Target, a putative gamma-glutamylcyclotransferase from Draconibacterium (possibly a single domain of it): MINVFVYGSLLFPEIADGLCGQTVKSEVATLKGFARVAIKGADYPAIIPMKNSEVKGKVLLHLNEKAIGLLAFYEGNEYKIVPVEVETDSLIINAIAFVWKAGYEFLEDFDWNKAQFKSESLEFYRDEIIPATVKEYYNQ

Starting design, an 80-residue minibinder: QSSSDFRERVREEFGLMTATAFLRFLHVLDLMIRNGVPDEVVLDVIERYIALFTPENRELLIAFLRENGFSDEEIRRLFQ

Computed backbone of the complex, before any changes:
Amino acid sequence: MINVFVYGSLLFPEIADGLCGQTVKSEVATLKGFARVAIKGADYPAIIPMKNSEVKGKVLLHLNEKAIGLLAFYEGNEYKIVPVEVETDSLIINAIAFVWKAGYEFLEDFDWNKAQFKSESLEFYRDEIIPATVKEYYNQ
Amino acid sequence: QSSSDFRERVREEFGLMTATAFLRFLHVLDLMIRNGVPDEVVLDVIERYIALFTPENRELLIAFLRENGFSDEEIRRLFQ
């Protein structure tokens, strides 16, 4: 059972629940010491270490090995798994986060736009990308 | 360093795009074009990722670019 801090497309239940195949319990959470940025040529964000910065997102709670496998497959090779501590309203929770490991030349110097993702990409992910990702995972 | 060195490092680091990853990439290109992003910026983005395309992905990209008004000259320059 592992907690996962999310800050991009997985903030949306349509994506997280669809990918994991179940309703995922979550809480609003903050990750200190990182900044979220847009990625050139992508509709999803990255986080990178950044002193005196923080990322507001969610912690997905109590994910099993199957769910973690799907999440790692979905995130792919652009990210590395990093153990982190995240803050909820009253607690510090141990989790993992998917932190950018590719070159910084792919990154913008501005934050990801969540509202734009919702309006322009969410239905595409829900209807096409997530089902295809799950199918690819189980056919490998 | 040279563009060939960059492309080789990216290819070694990430590997070729899966079909699903390429669909996500085409979706973003489509959004950029619909949102009025200049052609030179769209082409710059493609160049950053070009080392990750399979031959099949390249053919789909060429068709996509033609449908969106890119010239044969612009398209050929991407693969030089």

The site spans target loops around Lys40 to Tyr44 and Asn77, and helical surfaces that include Phe106 and the stretch from Glu120 to Glu136. The binder's helix 1 lies against Phe106 and the Asn77 loop, helix 2 runs from Glu136 to Glu120, and helix 3 meets Lys40 and Gly41. All structures and binding outcomes here come from computation, not measurement. Each trial makes a swap in the parent, the best binder up to that point.

Trial 1. If the binder undergoes Glu13Lys, its complex with the target is predicted to form far less readily. In helix 1, Glu13 only grazes the target's Asn77, Lys101 and Ala102, while lysine rests against Ala102. That contact does not explain the loss, though a positive charge near the target's Lys101 may be unwelcome.

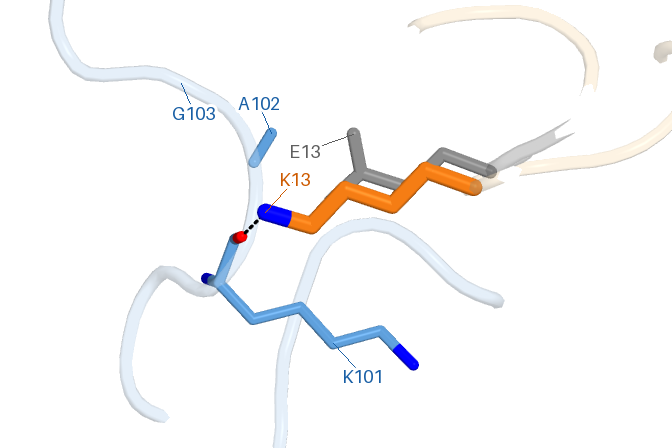
Glu13Lys near the target's Lys101 and Ala102, with the old side chain gray, the new one orange and target residues blue. Dashes in these pictures mark polar contacts in a single prediction; the text goes by what most predictions agree on, which may be fewer bonds.

Trial 2. Computed for Thr20Gln: much weaker binding to the target. Thr20, in helix 2, sits against the target's Ile129 and hydrogen-bonds to Glu136 through both backbone and side chain. Glutamine keeps the backbone bond but reaches over to the backbone of the target's Tyr74, and binder Arg24 trades its bond to Tyr125 for that same backbone. The longer side chain seems to disturb a close fit.

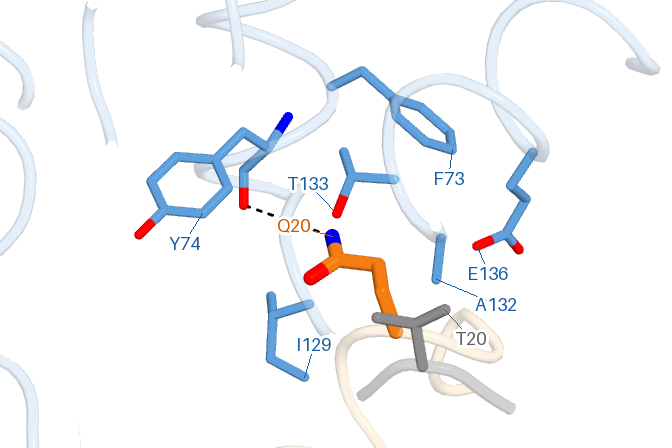
Thr20Gln with the target's Tyr74, Ile129 and Glu136.

Trial 3. After Tyr49Ala, the predicted affinity for the target is far lower. From helix 3, Tyr49 bonds to the backbone of the target's Lys40 and leans on Phe106. Alanine is too short for either. Helix 2 picks up new contacts, but binder Val10 leaves Phe106, Asn35 leaves Glu120 and Arg48 stops packing against Lys40, suggesting that Tyr49 helps seat the whole binder.

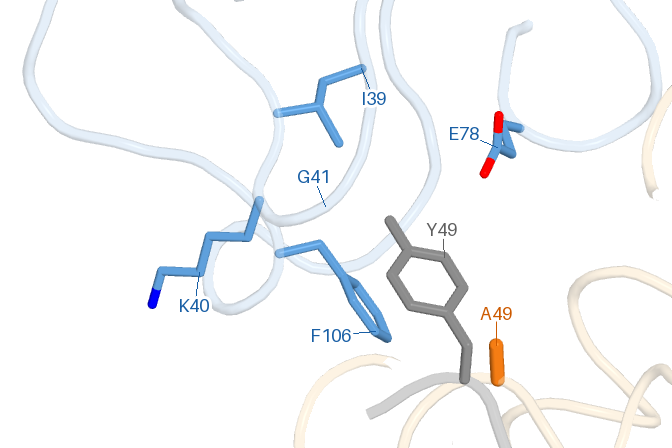
Tyr49Ala with the target's Lys40, Gly41 and Phe106.

Trial 4. With Val10Gln, the complex is expected to form less readily. Val10, in helix 1, presses against the target's Phe106, whereas glutamine only brushes it. A flexible polar side chain is probably a poorer partner for the aromatic ring.

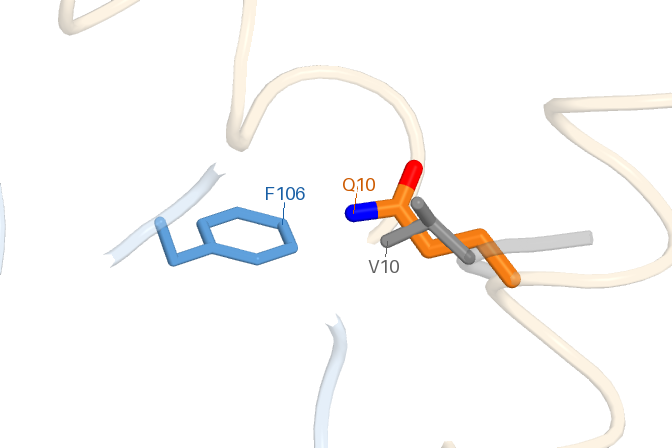
Val10Gln beside the target's Phe106.

Trial 5. Computed for Val10Leu: much weaker binding. Leucine is hydrophobic like valine, yet it loses Phe106 and finds no other lasting contact with the target. Together with the glutamine result, this suggests that the position depends on valine's compact, branched shape.

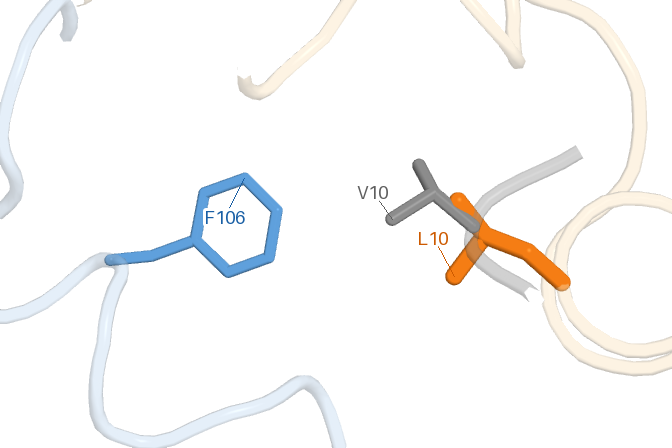
Val10Leu beside the target's Phe106.

Trial 6. After Thr20Leu, the modelled affinity is far lower. Leucine lies against the target's Ala132, Thr133 and Glu136, but gives up Ile129 and the hydrogen bonds to Glu136. Both replacements for Thr20 lose the Ile129 packing and the side-chain bond, so its small size and hydroxyl likely matter.

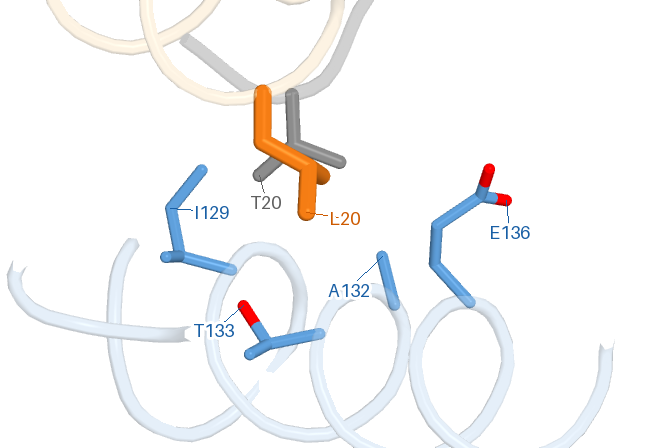
Thr20Leu among the target's Ile129, Ala132, Thr133 and Glu136.

Trial 7. If the binder undergoes Arg24Leu, the complex is predicted to form far less readily. Arg24, in helix 2, stretches along the target's Tyr44, Tyr125 and Ile129 and hydrogen-bonds to Tyr125. Leucine cannot make that bond, but the variant has no reliable modelled placement, so the cause remains uncertain.

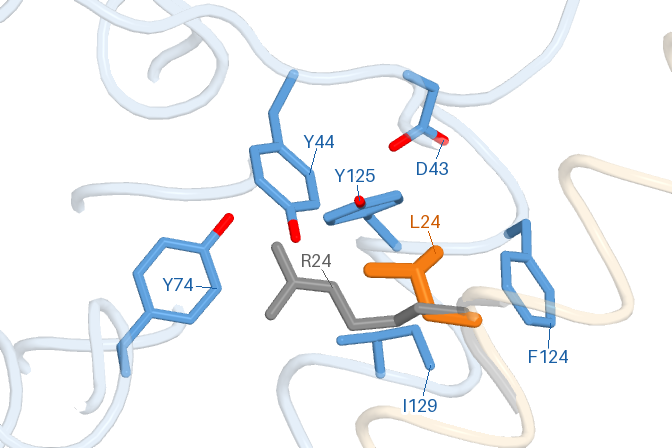
Arg24Leu laid onto the parent's pose, near the target's Tyr44, Tyr125 and Ile129.

Trial 8. Computed for Val45Tyr: much weaker binding. Val45, in helix 3, fits against the target's Gly41. The tyrosine variant cannot be placed on the target with confidence, so there are no new contacts to interpret. A large ring may simply lack room so close to the loop's backbone.

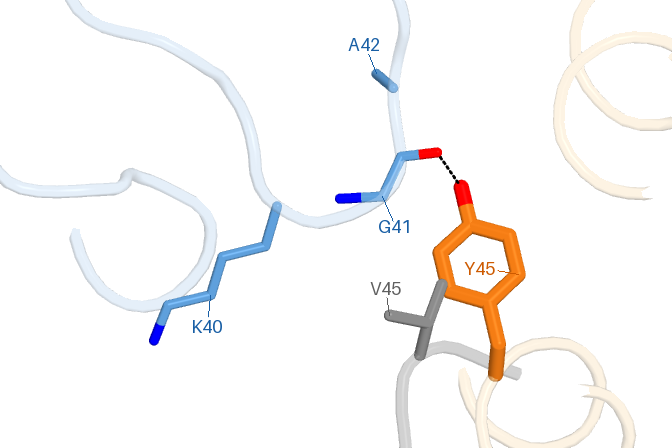
Val45Tyr facing the target's Lys40, Gly41 and Ala42.

Trial 9. After Arg48Leu, the predicted affinity is higher. Arg48, in helix 3, bonds to the backbone of the target's Glu105, but also lies against Lys40, bringing positive charges together. Leucine gives up the bond, stays against Lys40 and adds packing with Phe106. Relief of repulsion and added hydrophobic contact plausibly account for the gain. This variant becomes the parent.

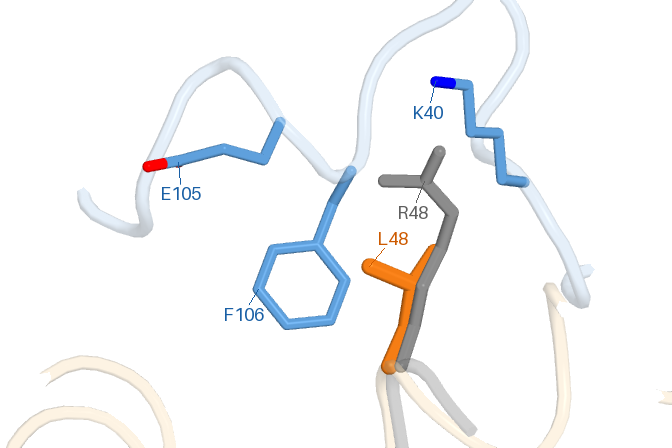
Arg48Leu with the target's Lys40, Glu105 and Phe106.

Trial 10. With Tyr49Gln, the complex is expected to form far less readily. Glutamine only skims the target's Glu78 and Phe106 and misses the Lys40 backbone. Binder Val45 settles against Gly41, while Asn35 again loses its bond to Glu120. Glutamine can donate a hydrogen bond, but apparently lacks the reach needed here.

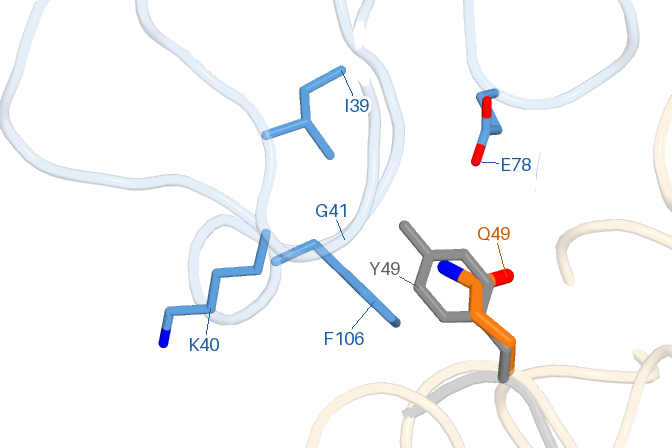
Tyr49Gln with the target's Lys40, Glu78 and Phe106.

Trial 11. Computed for Asn35Arg: essentially unaltered binding. In helix 2, the hydrogen bond from Asn35 to the target's Glu120 becomes a salt bridge. Competition from water may leave the charge pair worth little more than the neutral bond. The parent keeps asparagine.

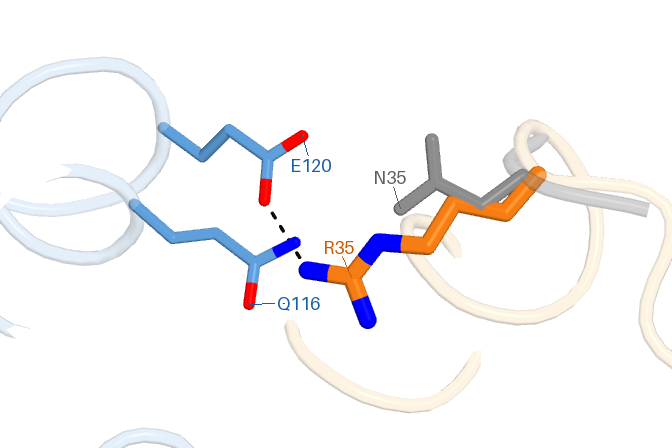
Asn35Arg near the target's Gln116 and Glu120.

Trial 12. After Tyr49Arg, the predicted affinity is about the same. Unlike alanine and glutamine, arginine preserves the bond to the target's Lys40 backbone and the packing with Phe106. It also meets Gly41, and binder Val45 closes in on Lys40 and Gly41. The requirement appears to be a long side chain with a hydrogen-bond donor, aromatic or not. The parent keeps tyrosine.

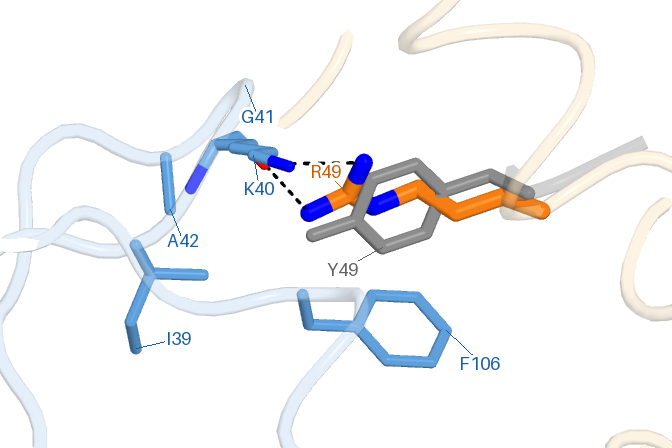
Tyr49Arg with the target's Lys40, Gly41 and Phe106.

Trial 13. If the binder undergoes Val45Ala, the complex is predicted to form about as readily. In this parent, Val45 only grazes the target's Lys40 and Gly41, and alanine still grazes Gly41. Trimming probably removes little, consistent with a position that tolerates small residues better than bulky ones. Valine stays.

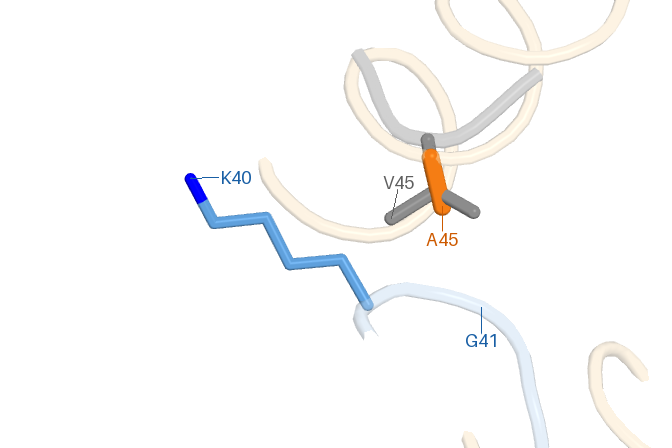
Val45Ala facing the target's Lys40 and Gly41.

Trial 14. Computed for Phe14Leu: tighter binding. In helix 1, both residues pack against the target's Asn77, Glu78 and Ala102, and both bond to Asn77 through their own backbone. The unchanged contacts do not explain the gain, although the smaller leucine may fit these loops more comfortably. The parent now carries Phe14Leu + Arg48Leu.

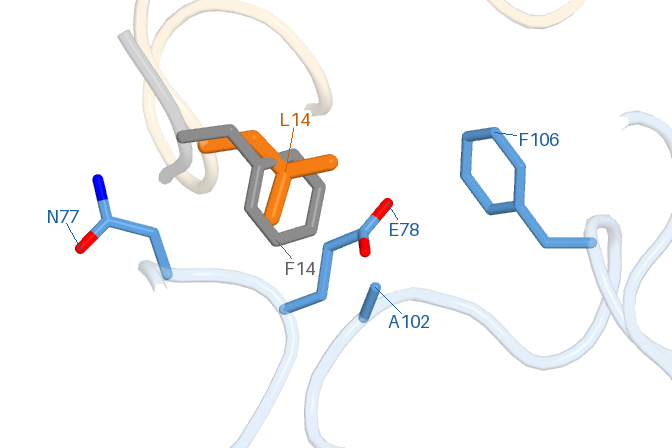
Phe14Leu among the target's Asn77, Glu78 and Ala102.

Trial 15. After Val28Ala, the modelled affinity is about the same. Val28, in helix 2, covers the target's Gly41, Ala42 and Asp43, while alanine retains only Ala42. Binder Arg24 gains packing and a backbone-directed bond with the target's Tyr74, and Val45 meets Lys40, which may offset the loss. The parent is unchanged.

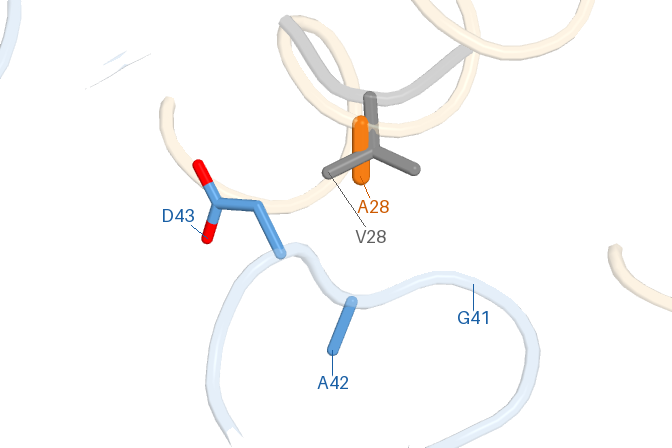
Val28Ala against the target's Gly41, Ala42 and Asp43.

Trial 16. With Arg24Leu, now made in the Phe14Leu + Arg48Leu parent, the complex is expected to form about as readily. Leucine loses the bond to the target's Tyr125 but nestles among Tyr44, Phe124, Tyr125 and Ile129. Binder Thr20 gains Ala132 and Leu23 gains Phe124, while His27 loses its hold on Ser121 and the Glu120 backbone. The contrast with trial 7 suggests that this parent can absorb a change the starting design cannot. Arginine stays.

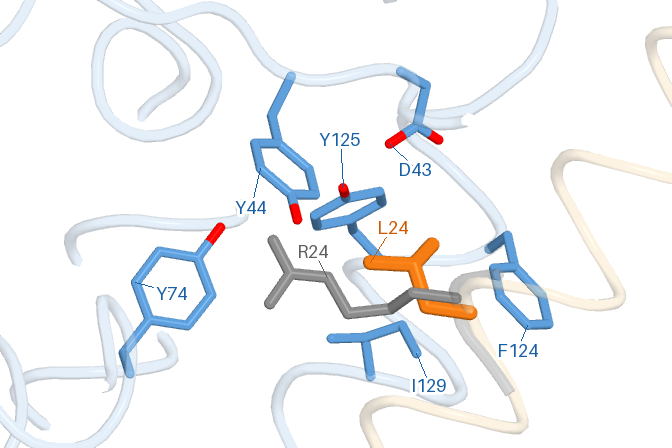
Arg24Leu among the target's Tyr44, Phe124, Tyr125 and Ile129.

Trial 17. Computed for Val28Arg: weaker binding. Arginine touches the target's Gly41 and Ala42 and bonds to the Ala42 backbone, but loses Asp43 and forms no salt bridge with it. Binder His27 also loses its bond to Ser121. Since alanine is tolerated, arginine's bulk or charge is the likelier problem than the missing Asp43 contact. The swap is dropped.

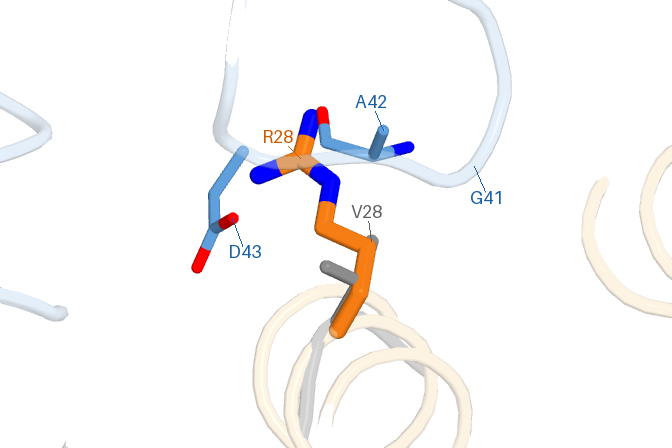
Val28Arg against the target's Gly41, Ala42 and Asp43.

The best design overall is Phe14Leu + Arg48Leu, predicted to bind more tightly than the start through a confidently modelled interface: QSSSDFRERVREELGLMTATAFLRFLHVLDLMIRNGVPDEVVLDVIELYIALFTPENRELLIAFLRENGFSDEEIRRLFQ

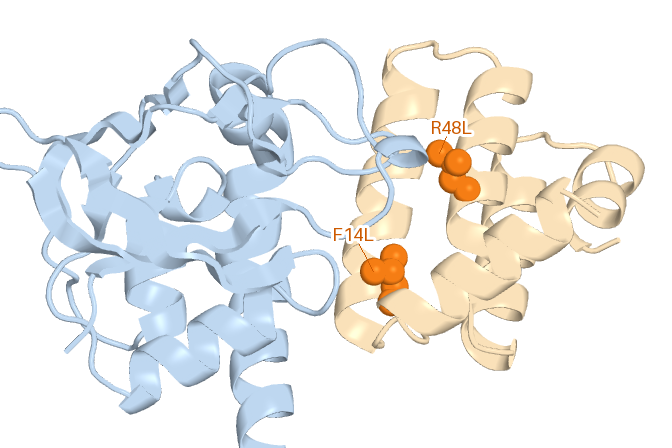
The final complex, with the target pale blue, the binder pale orange and the side chains that differ from the start as orange spheres.

Around the target's Phe106 and Lys40, the predictions favor well-fitted hydrophobic packing backed by a hydrogen bond. That means valine at binder position 10, leucine rather than arginine at 48, and a long donor at 49, tyrosine or arginine, that reaches the Lys40 backbone. Against the Asn77 loop, they prefer leucine to phenylalanine at 14.

Along helix 2, they favor threonine at 20 for the target's Ile129 and Glu136. Arginine is the safer choice at 24, with leucine tolerated only in the improved parent, and either asparagine or arginine at 35 serves Glu120. Binder Phe6, His27 and Leu31, along with a salt bridge from Arg9 to the target's Glu105, also contribute contacts to the final model but are untested by swaps.

Facing the target's Gly41 loop, positions 28 and 45 are best kept small, as valine or alanine. The predictions argue against bulk there, longer side chains at 10 or 20, shorter ones at 49, and lysine in place of Glu13.